# Substitutions in a minibinder against a DUF1018 domain-containing protein

The target is a DUF1018 domain-containing protein.

Target sequence: MYQFRGKNKGITEPAVDVTLQILLAANNARPDAVFISSLLQQYRERGGLSKKQLEGLHSKASKIEGISVAHLATLQAIINKKQTRYKSEPSPVQPKETEEDNDAPMMEEILQKYPQHKRVLFFRLKMDKKERLTATEKEELKKFYKLLIKP

Starting binder sequence: SPPPRRPLTERERRMLDRYMRELNRLFDELEEAERRGRPDAEEARERYEDFLEQYYDFIESIFN

The predicted pose of the binder on its target:
């Protein structure tokens, strides 16, 4: 662990960047994890991560041996203090269950832009076989559509 | 309804492609483990679902 000396003002070492330390340790432990390397790159470029990104980092890092429990606790405190961009709406995305009729257009729009998206191809295959998507699968499809196609 | 999404930068598009490829890989591993009834199917599902959440969060971070 890198120690920083000579910047102490005789109090504490508040200059330790816990988020960066966790990112570096997680990237070292999981060098092929795209999520971790992408967050490390973003953190270096922007100097910050969103609350959801920090939550994802915390979740991944808590499963990695060798990451400091004290650092994870500090990261949790950072997450708890960070506000989202707006009040977290509970997902009042209506639990309206449309019939299967609306699923096909969403799948096709996603696949037109992302023809190699295997999860959505799997949904289309189920529809081609006349199988219904489960409630969880429908929620996934709607989430993909909202995020990739329609804001 | 919000306005149409802005075009991705080249770097954002590349990173989104990397995320999609990893999601695809984890989905393939999960489907194979479940189809064969392998004892690691639960771990494969956890890895897929964990990464799926990170995929969602990455996309939101691009536009927010």
């Amino acid at each position: 662990m890198y120690q920083f000396r000579g910047k102490n003002k005789g109090i504490t070492e508040p200059a330790v960047d816990v988020t960066l330390q966790i990112l570096l340790a997680a990237n070292n432990a999981r060098p092929d994890a795209v999520f971790i390397s992408s967050l490390l790159q973003q953190y270096r470029e922007r100097g910050g991560l969103s609350k959801k990104q920090l939550e994802g980092l915390h979740s991944k890092a808590s499963k990695i041996e060798g990451i400091s429990v004290a650092h994870l606790a500090t990261l949790q405190a950072i997450i708890n203090k960070k506000q989202t961009r707006y009040k977290s709406e509970p997902s009042p995305v209506q639990p309206k269950e449309t019939e299967e009729d609306n699923d096909a257009p969403m799948m096709e729009e996603i696949l037109q832009k992302y023809p190699q998206h295997k999860r959505v191809l799997f949904f289309r295959l189920k529809m081609d076989k006349k199988e219904r998507l489960t409630a969880t699968e429908k929620e996934e499809l709607k989430k993909f559509y909202k995020l990739l196609i329609k804001p | 309804s919000p306005p149409p999404r802005r075009p991705l930068t080249e770097r954002e598009r590349r990173m989104l492609d990397r995320y999609m490829r990893e999601l695809n890989r984890l989905f393939d591993e999960l489907e194979e483990a479940e189809r064969r009834g392998r004892p690691d199917a639960e771990e494969a599902r956890e890895r897929y679902e964990d990464f799926l959440e990170q995929y969602y969060d990455f996309i939101e971070s691009i536009f927010n």

All structures and outcomes here are computed, not measured, and real binding may differ.

Round 1. The starting binder, the first reference for comparison, receives I to L at position 59, where the isoleucine in helix 2 rests against target L147 and L148. Introducing leucine raises predicted affinity, and this variant becomes the reference. Leucine keeps both partners and may fit them more comfortably. Binder R5 also trades its contact with target P151 for a hydrogen bond to the K150 backbone.

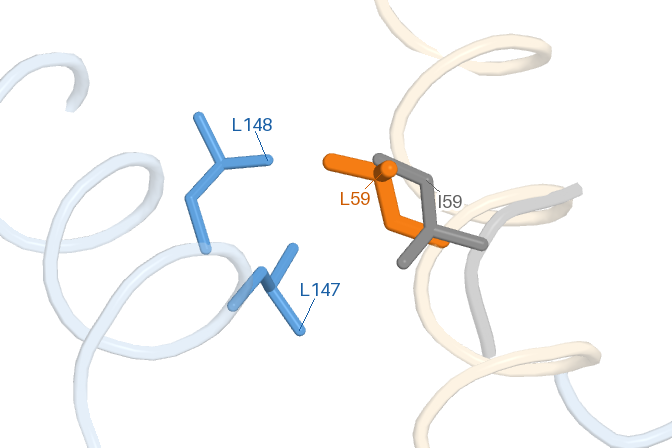
I to L at position 59 beside target L147 and L148, with the old side chain gray, the new one orange and target residues blue. Each close-up shows one of several predicted models, with close polar atoms joined by dashes; the text goes by what most predictions agree on, which may be fewer bonds.

Round 2. Y to T at position 55 replaces a helix 2 ring that lies against target F144. The prediction suggests much poorer binding, so tyrosine stays. Threonine finds no lasting partner, and the binder shifts, rearranging contacts near its N-terminus. The short side chain probably cannot reach the target's ring.

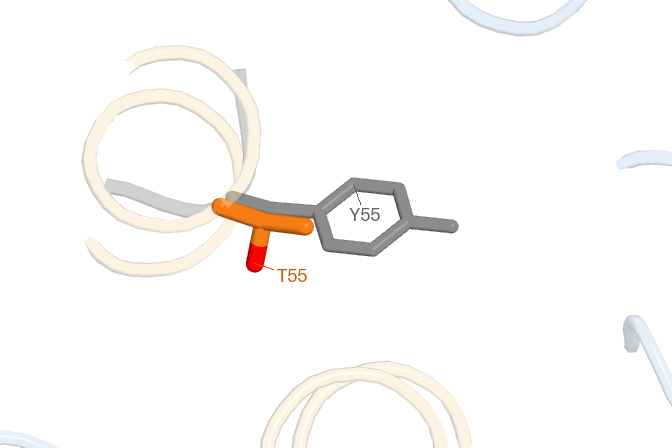
Y to T at position 55, with no target residue near enough to draw.

Round 3. S to R at position 61 alters a helix 2 residue with no persistent target contact. With arginine in place, the binder is expected to bind better and becomes the reference. The pose moves and binder R5 regains target P151, but the arginine itself has no stable partner, leaving the gain without a direct explanation.

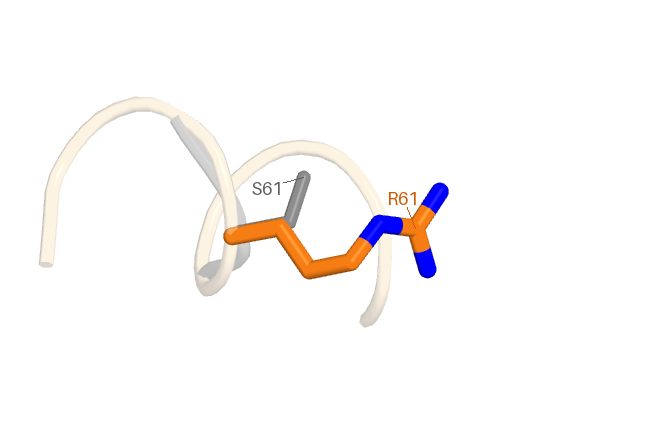
S to R at position 61, with no target residue in drawing range.

Round 4. E to Q at position 42 accompanies Y to L at position 56, both in helix 2. The glutamate has no regular partner, while the tyrosine touches target K143, F144 and L147. Computed binding comes out far weaker than for the reference, and neither is kept. The pose shifts, the leucine misses L147, and binder L23 loses target F144. Removal of the broad ring is the likelier cause, though the pair does not isolate it.

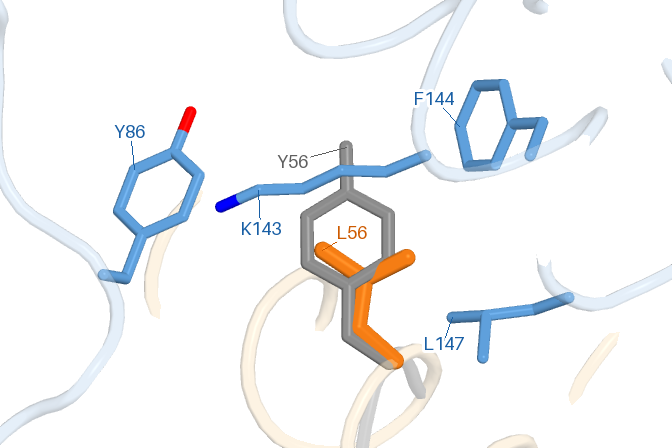
Y to L at position 56, with target Y86, K143, F144 and L147.

Round 5. E to W at position 31 enlarges a helix 1 residue that grazes target F122. Introducing tryptophan leaves predicted affinity about the same, and the reference stands. The indole settles against F122 in a shifted pose, so extra contact here apparently adds little.

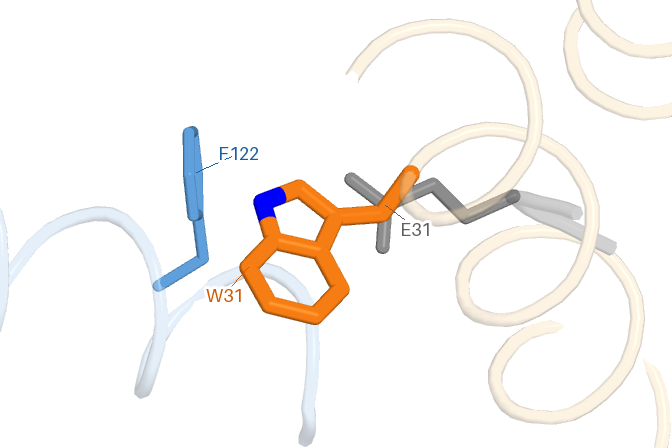
E to W at position 31, beside target F122.

Round 6. D to R at position 28 and E to K at position 46 reverse two charges. The helix 1 aspartate forms a salt bridge with target K118; the helix 2 glutamate has no settled contact. Modelling suggests essentially unchanged binding, and neither is adopted. Arginine puts a like charge near K118, while the binder moves and its M20 meets target Q116. The salt bridge seems dispensable, unless the other changes offset its loss.

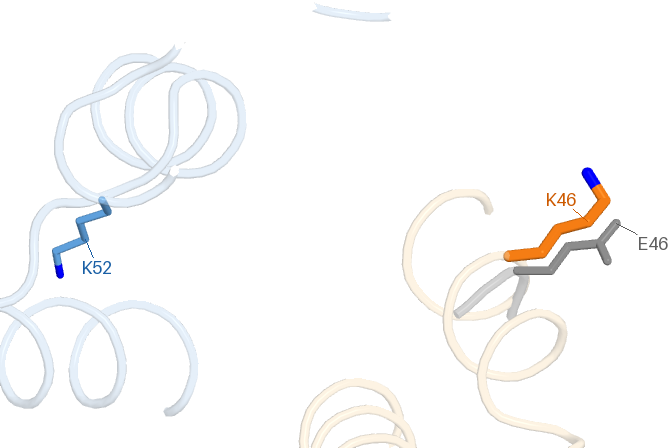
E to K at position 46, near target K52.

Round 7. Y to Q at position 48 replaces a helix 2 tyrosine that hydrogen-bonds to target R119. With glutamine in place, the binder is expected to bind far worse, and tyrosine is retained. No reliable bound arrangement emerges. Glutamine can form hydrogen bonds too, but presumably lacks the reach and rigid surface needed here.

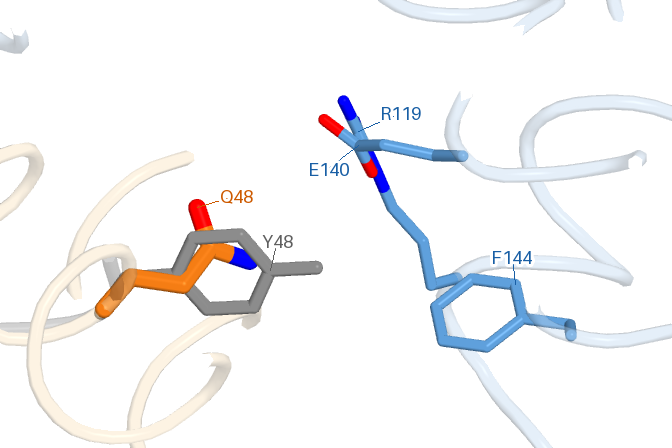
Y to Q at position 48, with target R119, E140 and F144.

Round 8. N to D at position 24 is paired with E to R at position 49. The helix 1 asparagine touches target K118 and hydrogen-bonds to the backbone of Q116 and K118; the helix 2 glutamate lacks a consistent partner. Predicted binding comes out far weaker than for the reference, and both are dropped. The binder cannot be placed with confidence. Aspartate cannot donate a hydrogen bond to a backbone carbonyl, a plausible cause, although position 49 may contribute.

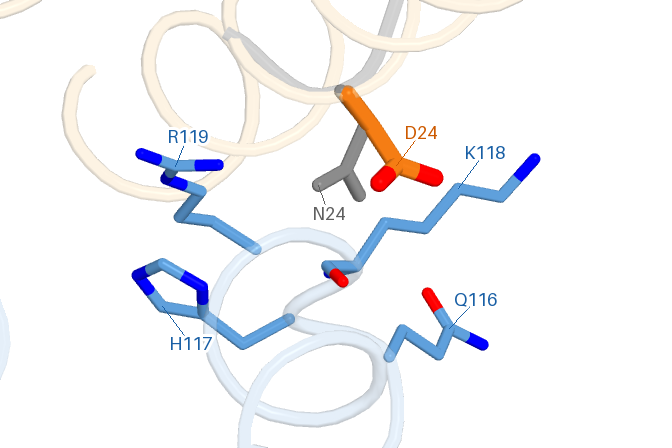
N to D at position 24, with target Q116, H117, K118 and R119.

Round 9. E to W at position 49 and D to Q at position 50 remove two helix 2 acids, neither in sustained contact with the target. Introducing them lowers predicted affinity, so the reference holds. Neither new residue engages the target, though the pose shifts and binder Y48 leans on target R119. These contacts do not explain the decline.

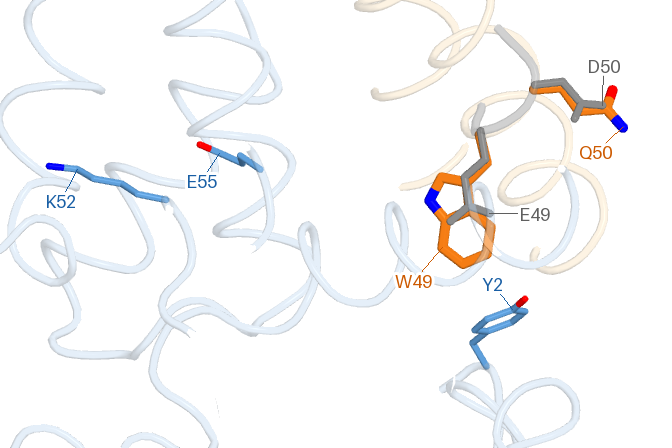
E to W at position 49 and D to Q at position 50, with target Y2, K52 and E55.

Round 10. Y to F at position 55 removes the hydroxyl from the ring beside target F144. The calculation suggests similar binding, and tyrosine remains. Phenylalanine preserves the F144 contact, while the binder shifts and its Y48 loses the hydrogen bond to target R119. Set beside the threonine result, this implies that the ring matters more than the hydroxyl.

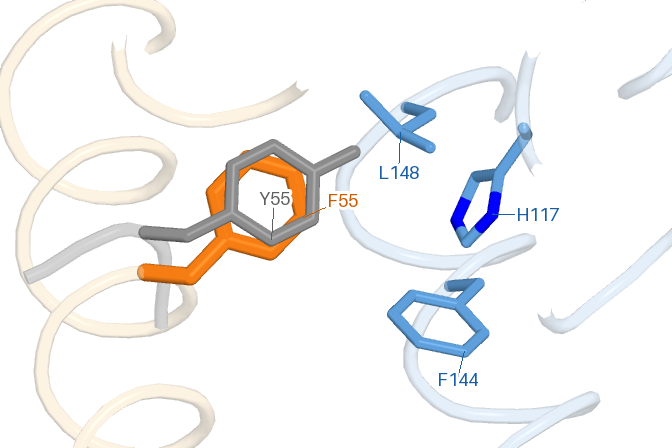
Y to F at position 55, with target H117, F144 and L148.

Round 11. L to A at position 23 comes with D to E at position 50. The leucine reaches from helix 1 to target F144, whereas the aspartate has no fixed partner. With both in place, the binder is expected to bind far worse, and neither is carried forward. Its position on the target becomes uncertain. Alanine probably leaves a hydrophobic cavity beside F144, though its effect is not separated from the glutamate's.

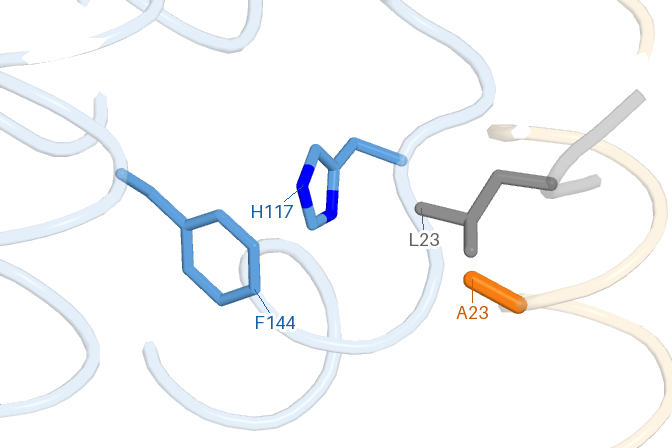
L to A at position 23, with target H117 and F144.

Round 12. D to E at position 28 lengthens the acid paired with target K118, and Q to I at position 54 replaces a helix 2 residue without a stable contact in the reference. Computed binding comes out stronger, and both enter the reference. The glutamate only brushes K118, but isoleucine nestles against target F35, S38 and L39, and binder F51 gains target V34. Burial of this largely nonpolar patch is a likely reason, although neither substitution is tested alone.

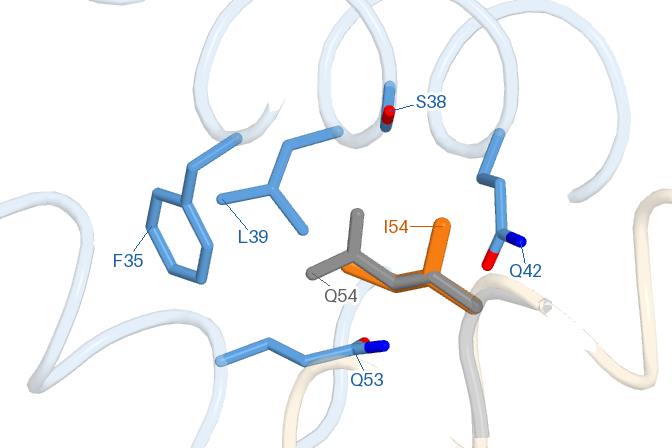
Q to I at position 54, with target F35, S38, L39, Q42 and Q53.

Round 13. D to W at position 50 joins E to H at position 53 in helix 2. The aspartate has no regular contact, and the glutamate skims target S50 and Q53. Introducing the pair keeps predicted affinity about level, and the reference is unchanged. Neither newcomer holds onto the target, and binder I54 loses target S38. The added rings seem to find nothing to cover.

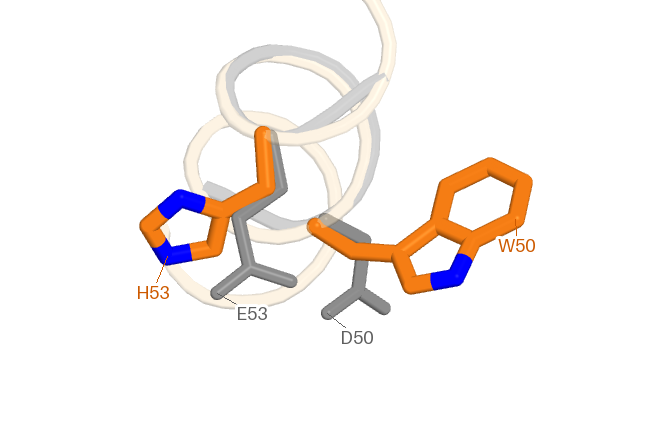
D to W at position 50 and E to H at position 53, with no target residue close enough to show.

Round 14. P to G at position 39 affects a binder loop residue with no enduring target contact. Modelling suggests roughly unchanged binding, and proline stays. Glycine is equally unengaged, so the interface appears to tolerate flexibility here.

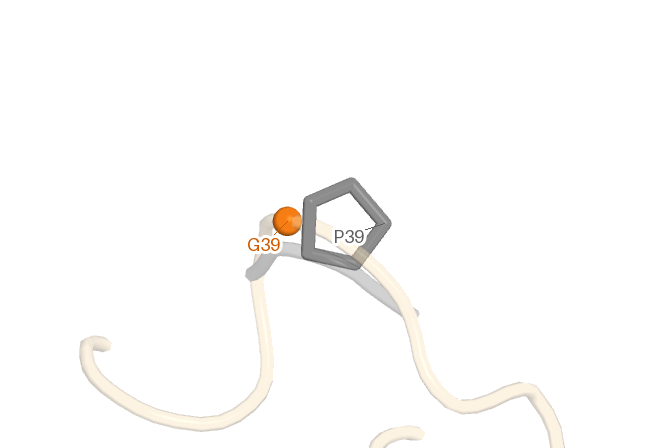
P to G at position 39, with no target residue within drawing distance.

Round 15. E to Q at position 28 neutralizes the residue grazing target K118, while L to F at position 59 enlarges the one against target L147 and L148. With these in place, the binder is expected to bind far worse, and both are discarded. Glutamine rests on K118 and phenylalanine keeps both leucines, but binder P2 and E60 lose target P151 and L147, respectively. The ring may crowd its site, and the lost charge may also matter.

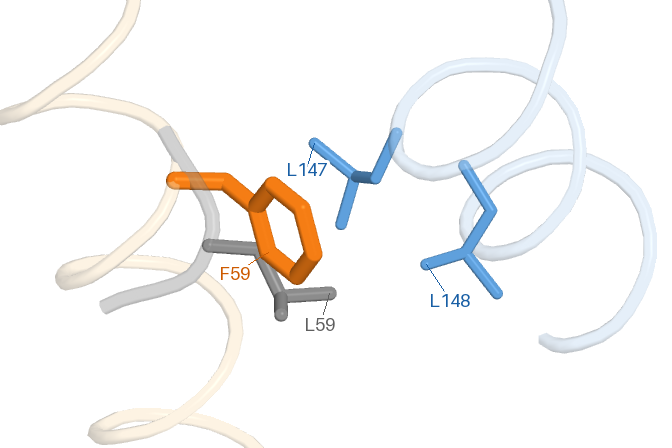
L to F at position 59, beside target L147 and L148.

Round 16. M to N at position 20 and F to E at position 27 make helix 1 more polar. The methionine touches target Y114 and H117, and the phenylalanine lies across K118, R119 and F122. Predicted binding comes out far weaker than for the reference, which is retained. No dependable pose is found. Lost nonpolar packing probably outweighs any attraction of glutamate to the basic residues, but the two substitutions cannot be judged separately.

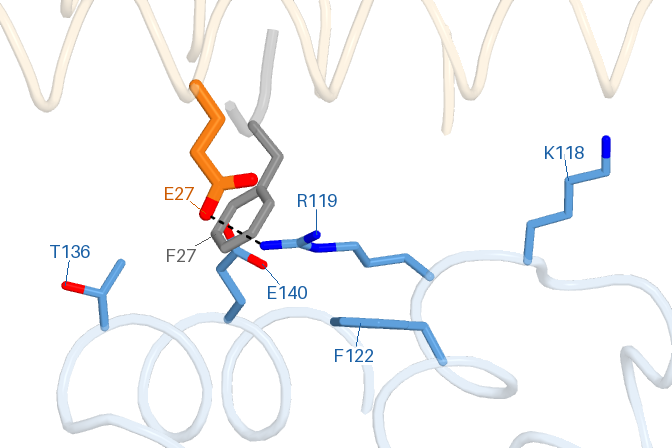
F to E at position 27, with target K118, R119, F122, T136 and E140.

The best design is that of round 12, predicted to bind far better than the start. It carries D to E at position 28, Q to I at position 54, I to L at position 59 and S to R at position 61.

Final binder sequence: SPPPRRPLTERERRMLDRYMRELNRLFEELEEAERRGRPDAEEARERYEDFLEIYYDFLERIFN

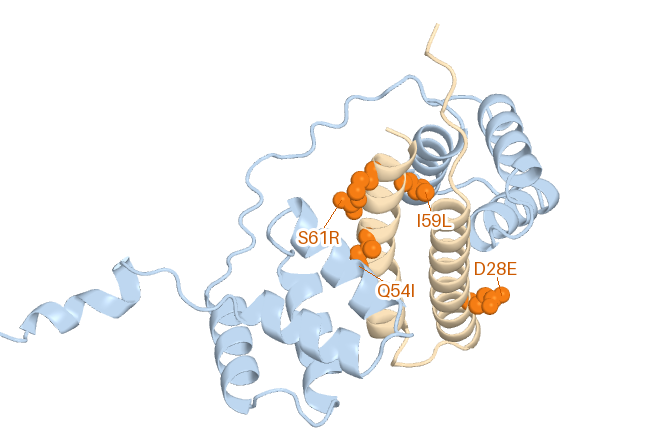
The final complex, with the target pale blue, the binder pale orange and side chains that differ from the start as orange spheres.

The predictions favor a binder that surrounds target F144 with hydrophobic side chains: leucines at 23 and 52, tyrosine or phenylalanine at 55, and tyrosine at 56. Leucine at 59 suits target L147 and L148, and isoleucine at 54 covers target F35 and L39. Along the target stretch from Y114 to F122, binder M20 and F27 supply nonpolar surface, while N24 and Y48 add hydrogen bonds. In the final model, binder D57 and R61 also form salt bridges with target R46 and E45, respectively.

The predictions disfavor replacing the rings at 48 and 55 with smaller polar residues. Paired substitutions also caution, less conclusively, against shrinking 23 or 56, enlarging 59, placing an acid at 24, making 20 and 27 polar, or replacing the glutamate at 49.